# Redesigning an antibody against ketosteroid isomerase

The target, a bacterial ketosteroid isomerase: MLDKLAFLRRVYERFNARDIDGVLASVHADVQWANGQDGGYVHGHDGLRRYWTKQWAMIDPHVEPMDFSVTSGGEIVVAIRQTVRDPSGKLLVDKKVGHVFQLEDGLIKRFDIRTTL

The starting antibody Fv: VH: QVQLLESGGKLVKPGGSLRLSCAASGFTSGNYSAIWIRQAPGKGLEWISYITAFEDEAIYADSLMGRFTISRDNAKNSLYLQMNSLRTEDTAVYYCARKDGYIGFVAIEDSNFPHWGQGTLVTVSS VL: DIVMTQSPLSLPVTPGEPASISCRSSQSLLNNYGNNNVEWYLQKPGQSPQLLIYLASNRASGVPDRFSGSGSGTDFTLKISRVEAEDAGVYYCMQNVDYRLTFGGGTKVEIK

Predicted complex (target, then binder):
């Protein structure tokens, strides 16, 4: 439990630092990662690298975990404060959302977004 | 002021081709998903094409049978619909619509299309 | 494709009275995380569609609070608590699951 929480906090820290290799090291090769803009899923490490690299060229997202819980099915639910700024620093989004993680062999296998917490 | 403006609608004969344009202005930077929707006279709304923000993946309604192509030119901030082998049932007002343009680790509160153009009329008649 | 069925097709309403429009999908639009991917649009006479409600129950920016959306799974409702003359037009539900969108057939709201 504590190990899983520390693991996910490090993932968020690495994302915010733009450490793409560090984030992908925590992610399963066959990951399904929710595509928050288009719907559906981004698949695998190459897909995620393209997905995040493209967005970081255009916007400045920041994700701050606020609270963690675990479902009876073993999914980890994280309450997140998400802020997004444009390249000039103008605030575009400041909102709470939910993240849902499924781990396999200690790596993120599936990521989903929950808009209601 | 965000605006979408369709253009290019006109009268064409069956079997003809036509390219529609959708010019965008006033939007914040970032990639966006966009769609074309049509409305035949006196009828409801019909989705016809989707282009994804992530990798410009194009998806089409099955009823088009491969006759239409959606594309985007980021330098001109424009969306296009190439229509080929036109039929009388393609007669409609064509709308473009798009999402707000941002992406995140965590999108989304708005898997929706708040921005629509005013439409352009395509008439297919002999 | 997911079929969206609206009722009624036509809804004459006296100004100041409530209105209710139903939309039913051929499959559940509720995902495992509580999102219902349903949107409601209003097309006023001579205008393009405008977004009213997204994710079944959230009002879009600038939409008056007399509009409310509800429902889950396959059954969704748009309510107008007190209809005003400017609310006349055709209302559409739409599912926004994956990239393949479908609209309901529309409900024409007429002010008597």

The site is a pocket lined by target Y12, F15, W33, W52, V63 and H99, which the CDR-H3 loop enters with heavy F105 and V106. Outside it, CDR-H2 meets target D38, R50 and K54, while CDR-L1 lies near target R114 and T115. Antibody residues are marked heavy or light and numbered sequentially along each chain.

All structures and outcomes here are computed predictions, so experiments might show something different. Each design is made from the running best and compared with it.

## Light Y33R

True or false: light Y33R would boost affinity for the target? False; predicted affinity stays about level. The tyrosine rests against target V100, D112 and R114 and hydrogen-bonds to D112. Arginine instead bonds to the backbone of target N35 and G36 and touches I113. One set of contacts seems to compensate for the other, and the starting design remains the running best.

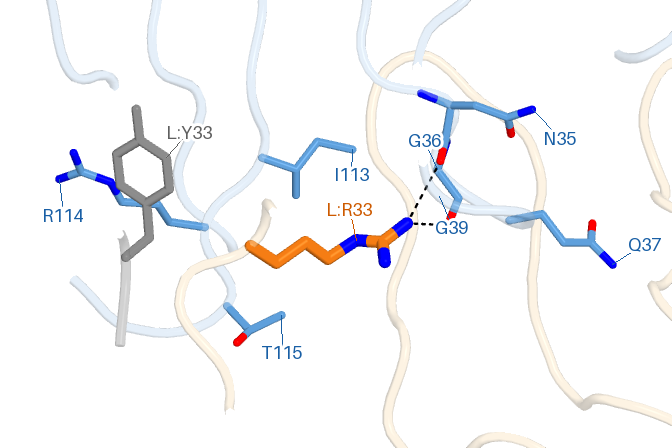
Light Y33R near target N35, G36 and I113, with the old binder laid onto the new pose, the old side chain gray, the new one orange and target residues blue. In every panel, a dashed line is a polar contact in that particular model; the discussion ignores those that don't recur across predictions.

## Heavy F105H

Would heavy F105H be a gain or a loss for binding? Neither one, by prediction, so phenylalanine stays. Its ring contacts target Y12, F15, W33, W52, V63 and H99, and its backbone bonds to target Q55. The more polar histidine keeps only target F15. Elsewhere, heavy V106 loses target H99 and heavy E109 gains target T115. The contacts do not explain why thinner packing costs so little.

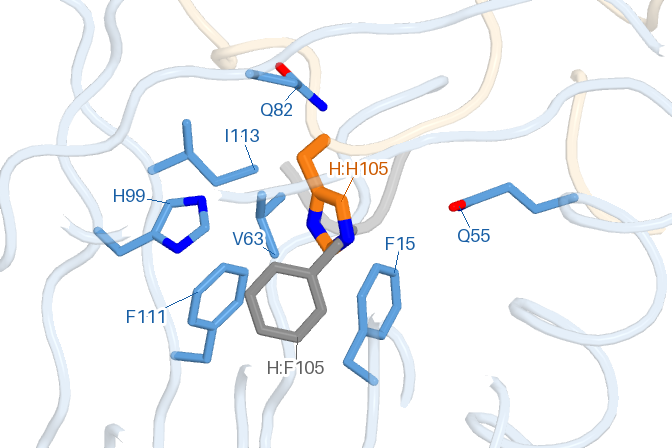
Heavy F105H among target F15, Q55, V63 and H99.

## Heavy Y102W and G104R

Is heavy Y102W with heavy G104R a downgrade from the running best? Yes, a large predicted downgrade. Beforehand, the tyrosine lies against target I59 and V93, while the glycine grazes target Y51, Q55 and Q82. Neither new residue can be placed reliably. Added bulk or charge at the pocket entrance may obstruct the loop, but either replacement could be responsible.

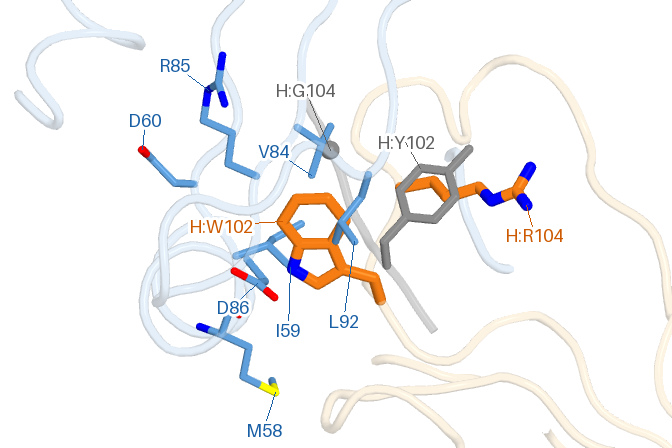
Heavy Y102W and G104R laid onto the earlier pose, near target M58, I59, V84 and L92.

## Heavy S29L and A53K

What do heavy S29L and A53K do to affinity? Predicted affinity decreases sharply. The serine only brushes target M58 and P87, whereas the alanine sits against target Q37 and makes backbone hydrogen bonds to D38 and K54. The new design has no dependable pose. A long, positive side chain beside target K54 could disturb that close fit, although the leucine may also contribute.

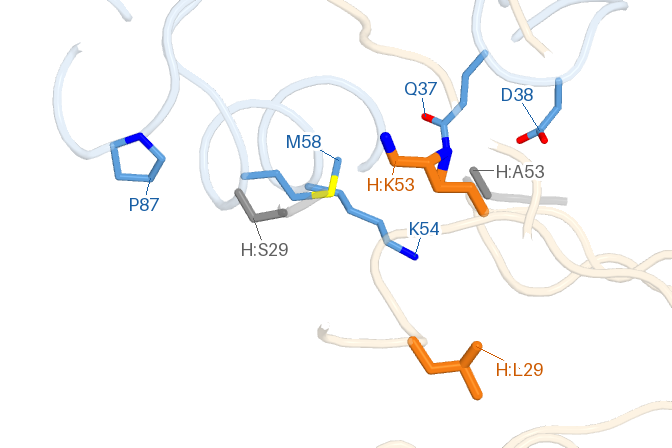
Heavy A53K and S29L with target Q37, D38, K54, M58 and P87.

## Heavy F105K and light Y33E

What is the binding consequence of heavy F105K with light Y33E? Reduced binding is predicted. The original rings contact the pocket and the patch around target D112, respectively, and where their replacements settle is uncertain. Burying lysine among aromatic residues is plausibly costly, as is bringing glutamate near an aspartate. This design cannot separate the two effects.

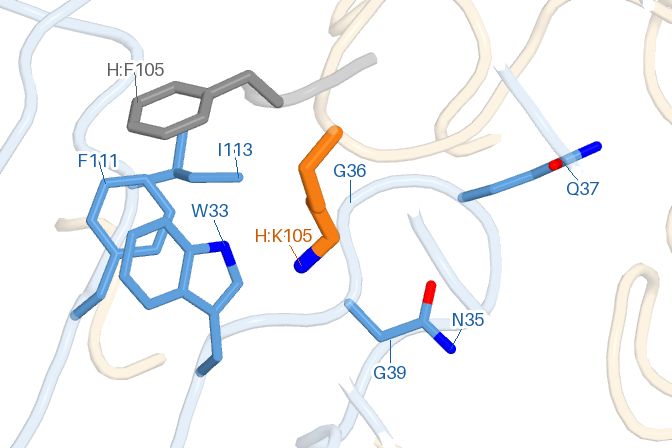
Heavy F105K laid onto the earlier pose, with target W33, F111 and I113.

## Heavy E55Q

Should you prioritize heavy E55Q when choosing binders to make? No; predicted binding falls steeply. The glutamate forms a salt bridge with target R50, and with glutamine no convincing pose emerges. Because the two side chains are similar in size and nothing else is replaced, the negative charge is probably what matters.

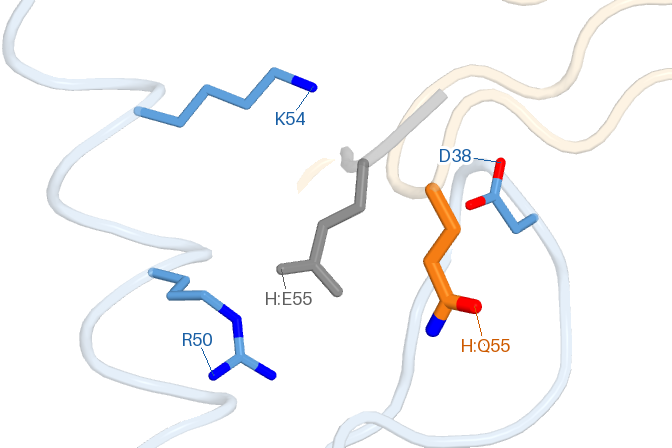
Heavy E55Q beside target D38, R50 and K54.

## Heavy Y50N

True or false: heavy Y50N would raise affinity? False; computed affinity holds roughly steady, and tyrosine is retained. Its ring only skims target D38, and asparagine finds no lasting contact. Light Y33 also stops packing against target D112 and R114. Heavy position 50 appears to contribute little directly.

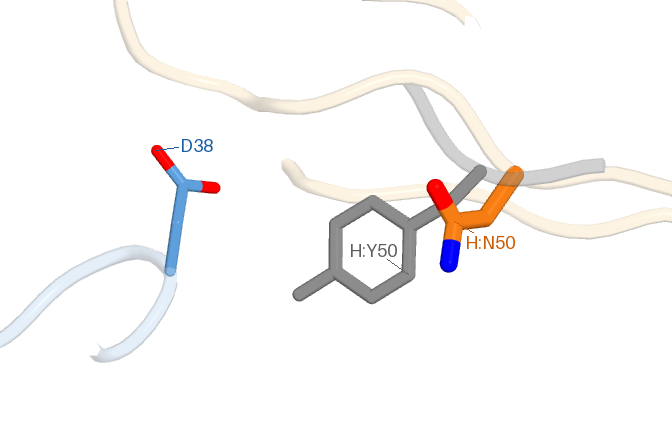
Heavy Y50N next to target D38.

## Heavy I103Q and light L55S

Would heavy I103Q with light L55S be a gain or a loss? Neither is predicted, and the pair is set aside. Glutamine keeps the isoleucine's contacts with target Q37 and Q55, hydrogen-bonds to both and reaches target Y51. The serine gives up the leucine's faint touch on target T115, while heavy A107 shifts from target G36 to I113. The pocket entrance seems to tolerate a polar side chain.

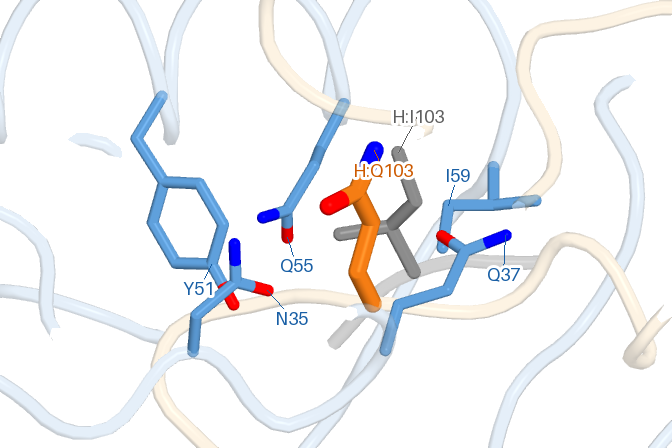
Heavy I103Q among target Q37, Y51 and Q55.

## Heavy A107G

Should heavy A107G be considered a downgrade? No, it is a predicted upgrade and becomes the running best. Alanine leans on target G36, whereas glycine makes a backbone hydrogen bond to target Q82, which heavy V106 relinquishes. Heavy I108 gains contact with target I113, and light Y33 loses its packing on target R114. Glycine's flexibility may let the loop settle more comfortably.

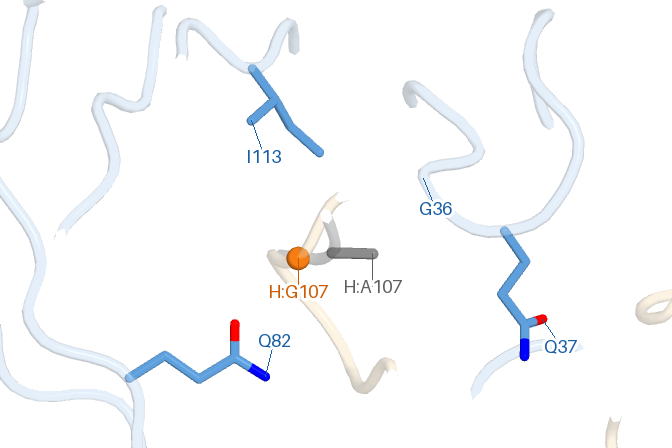
Heavy A107G with target G36, Q82 and I113.

## Heavy T52Q and light Y33H

How do heavy T52Q and light Y33H affect affinity? Modelled affinity decreases. Glutamine contacts target D38 as threonine does, and histidine makes a backbone hydrogen bond with target R114 where the tyrosine now has only glancing contacts. However, heavy A53 and F105 lose their backbone bonds to target K54 and Q55, respectively, and heavy V106 loses target V63. These indirect losses may outweigh the gains.

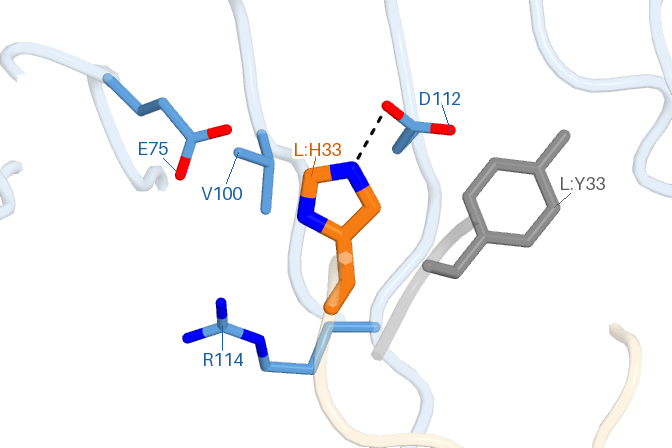
Light Y33H near target V100, D112 and R114, with the old binder laid onto the new pose.

## Light N35D

What does light N35D mean for binding? Greatly reduced binding is predicted. The asparagine bonds to target T115 in the starting design but has no stable partner in the running best, and the aspartate design cannot be positioned with confidence. A negative charge may be unwelcome here, though the contacts do not account for so large a drop.

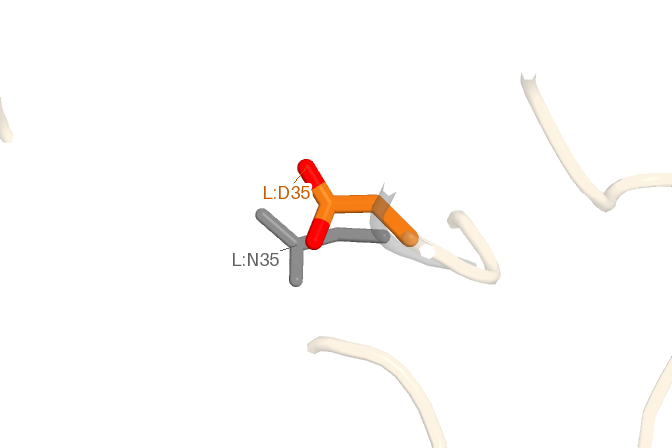
Light N35D laid onto the earlier pose, with no target residue close enough to draw.

## Heavy S29A and light Y33E

Does heavy S29A with light Y33E deserve priority? No; binding is expected to fall. Alanine drops the serine's slight contact with target M58, and glutamate settles against target T115, which the tyrosine only grazes. Heavy F54 loses its backbone bond to target K54, and heavy N31 moves from target K54 to M58. Light Y33E again appears in a weaker design, but never alone, so its role stays uncertain.

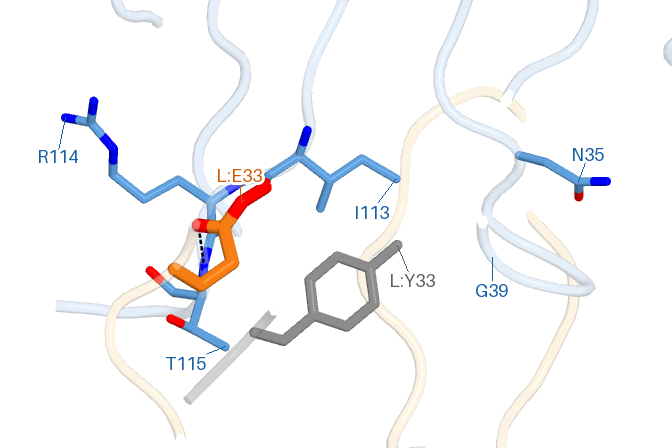
Light Y33E with target N35, I113, R114 and T115.

## Heavy I108R

True or false: heavy I108R would strengthen binding? False; predicted affinity goes down. Isoleucine makes a hydrophobic contact with target I113, while arginine lies against target G36. Hydrogen bonds also disappear between heavy F105 and target Q55, heavy E109 and target G36, and light Y99 and target D38. The long, charged side chain seems to unsettle the surrounding interface.

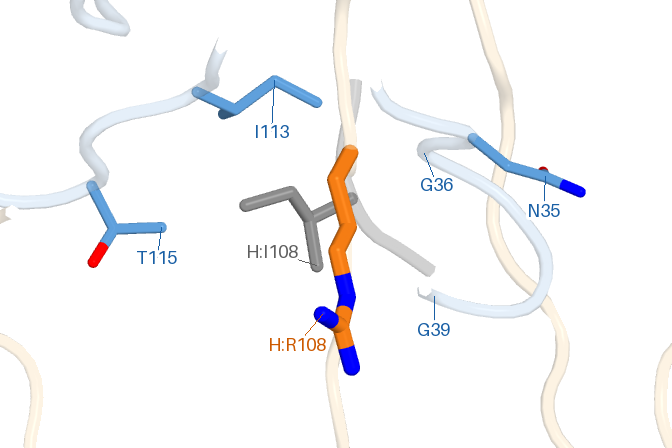
Heavy I108R near target G36, I113 and T115.

## Heavy F54I and light Y99T

Are heavy F54I and light Y99T together a gain or a loss? A predicted loss. Phenylalanine spans target V42, R50 and Y51, whereas isoleucine reaches only Y51 and K54 and lacks the backbone bond to target D38. Threonine scarcely meets D38, to which the tyrosine hydrogen-bonds. Heavy Y50 picks up a bond to that aspartate, apparently too little to offset the smaller side chains and lost CDR-H3 contacts.

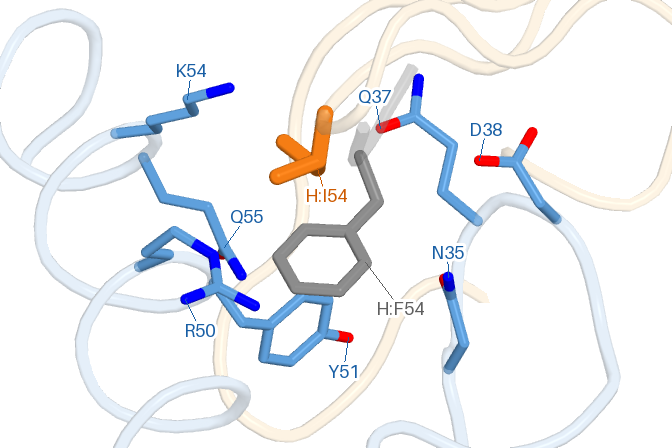
Heavy F54I among target D38, R50, Y51 and K54.

## Heavy F105L and V106L

Do heavy F105L and V106L amount to a downgrade? No, they are a predicted upgrade, and both carry forward. Heavy L105 keeps target F15 and W52 and now packs against Y51, Q55 and W56. Heavy L106 takes over target Y12 and W33 from the phenylalanine, adds F111 and bonds through its backbone to H99. Together the leucines seem to fill the hydrophobic pocket more completely, though neither can be credited alone.

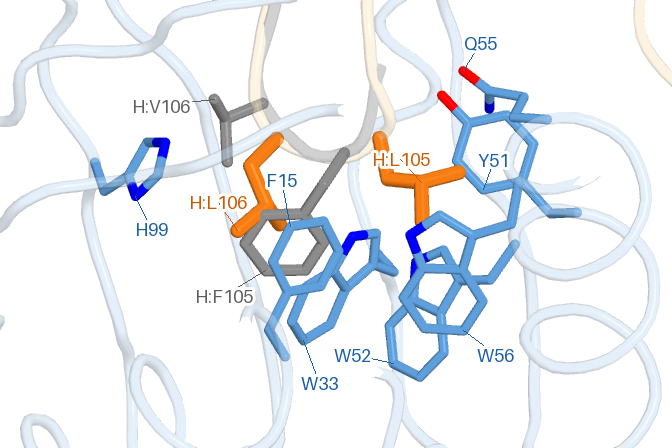
Heavy F105L and V106L among target F15, W33, W52, W56 and H99.

## Heavy I103S and L106M

What effect do heavy I103S and L106M have on affinity? Computed affinity increases, making this the running best. Where isoleucine makes only marginal contacts, serine rests on target Q37 and hydrogen-bonds to Q55 and, through its backbone, Q82. Methionine preserves the leucine's contacts and adds its own backbone bond to target Q82. Heavy R72 also no longer sits close to the like-charged target K54. The added polar contacts plausibly explain the pair's gain.

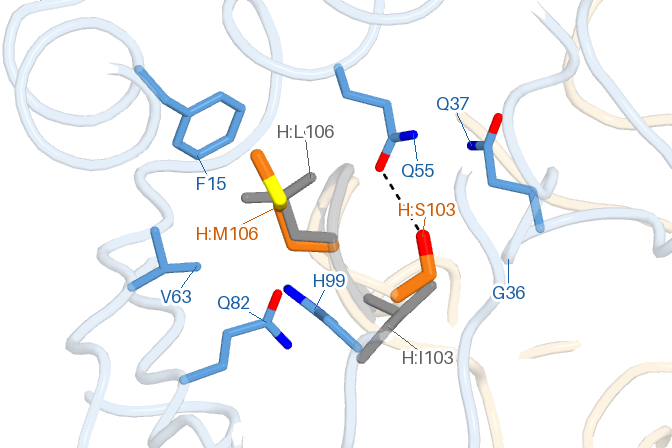
Heavy L106M and I103S with target F15, Q37, Q55, Q82 and H99.

## Heavy I108R and light N32R

How would you sum up heavy I108R with light N32R? Much weaker predicted binding. The isoleucine contacts target I113 and T115, and the asparagine lightly brushes target Y41, I113 and R114. Neither arginine has a trustworthy placement. Heavy I108R is unfavorable alone in an earlier design, and another positive charge near target R114 may compound the problem.

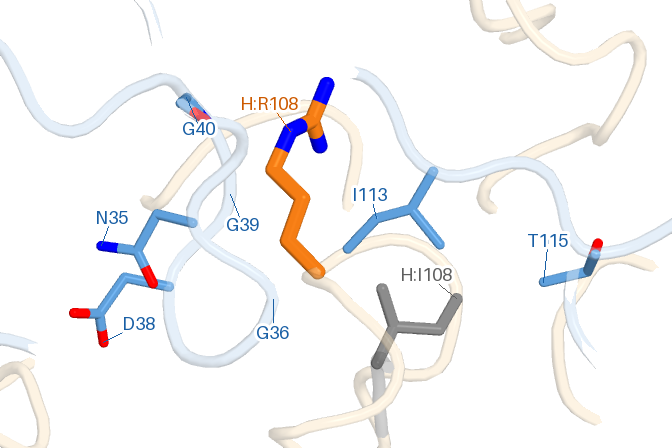
Heavy I108R laid onto the earlier pose, near target G36, I113 and T115.

## What this target wants from a binder

The best design overall carries heavy I103S, F105L, V106M and A107G: VH: QVQLLESGGKLVKPGGSLRLSCAASGFTSGNYSAIWIRQAPGKGLEWISYITAFEDEAIYADSLMGRFTISRDNAKNSLYLQMNSLRTEDTAVYYCARKDGYSGLMGIEDSNFPHWGQGTLVTVSS VL: DIVMTQSPLSLPVTPGEPASISCRSSQSLLNNYGNNNVEWYLQKPGQSPQLLIYLASNRASGVPDRFSGSGSGTDFTLKISRVEAEDAGVYYCMQNVDYRLTFGGGTKVEIK

It is predicted to bind far better than the starting design, and its interface is modelled with confidence.

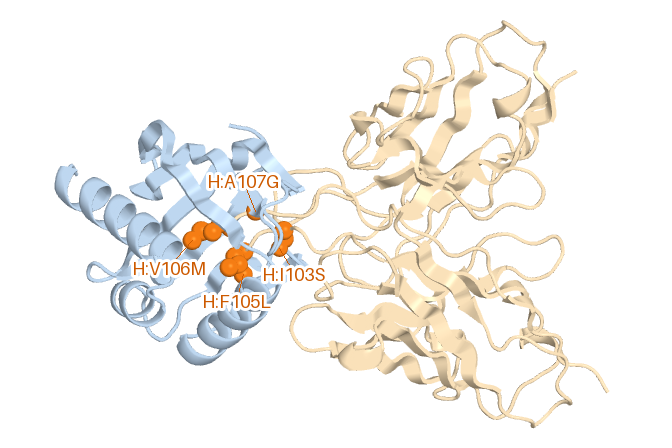
The final complex, with the target pale blue, the binder pale orange and side chains that differ from the start as orange spheres.

The predictions favor flexible hydrophobic side chains in the pocket, with leucine at heavy 105 and methionine at heavy 106. Small residues flank them, heavy S103 bonding to target Q55 and Q82 and heavy G107 to target Q82. Heavy I108 supplies a nonpolar partner for target I113. Of the retained replacements, only heavy A107G is shown to help on its own.

Outside the pocket, the predictions favor a negative charge at heavy 55 opposite target R50, and asparagine over aspartate at light 35. Paired replacements suggest, less firmly, keeping heavy A53 and G104 small and heavy F54 and light Y99 aromatic. Heavy 50 tolerates asparagine and light 33 tolerates arginine, without gain. The clearest things to avoid are neutralizing heavy E55, making light 35 acidic and putting arginine at heavy 108, while bulky positive residues in or beside the pocket are also suspect.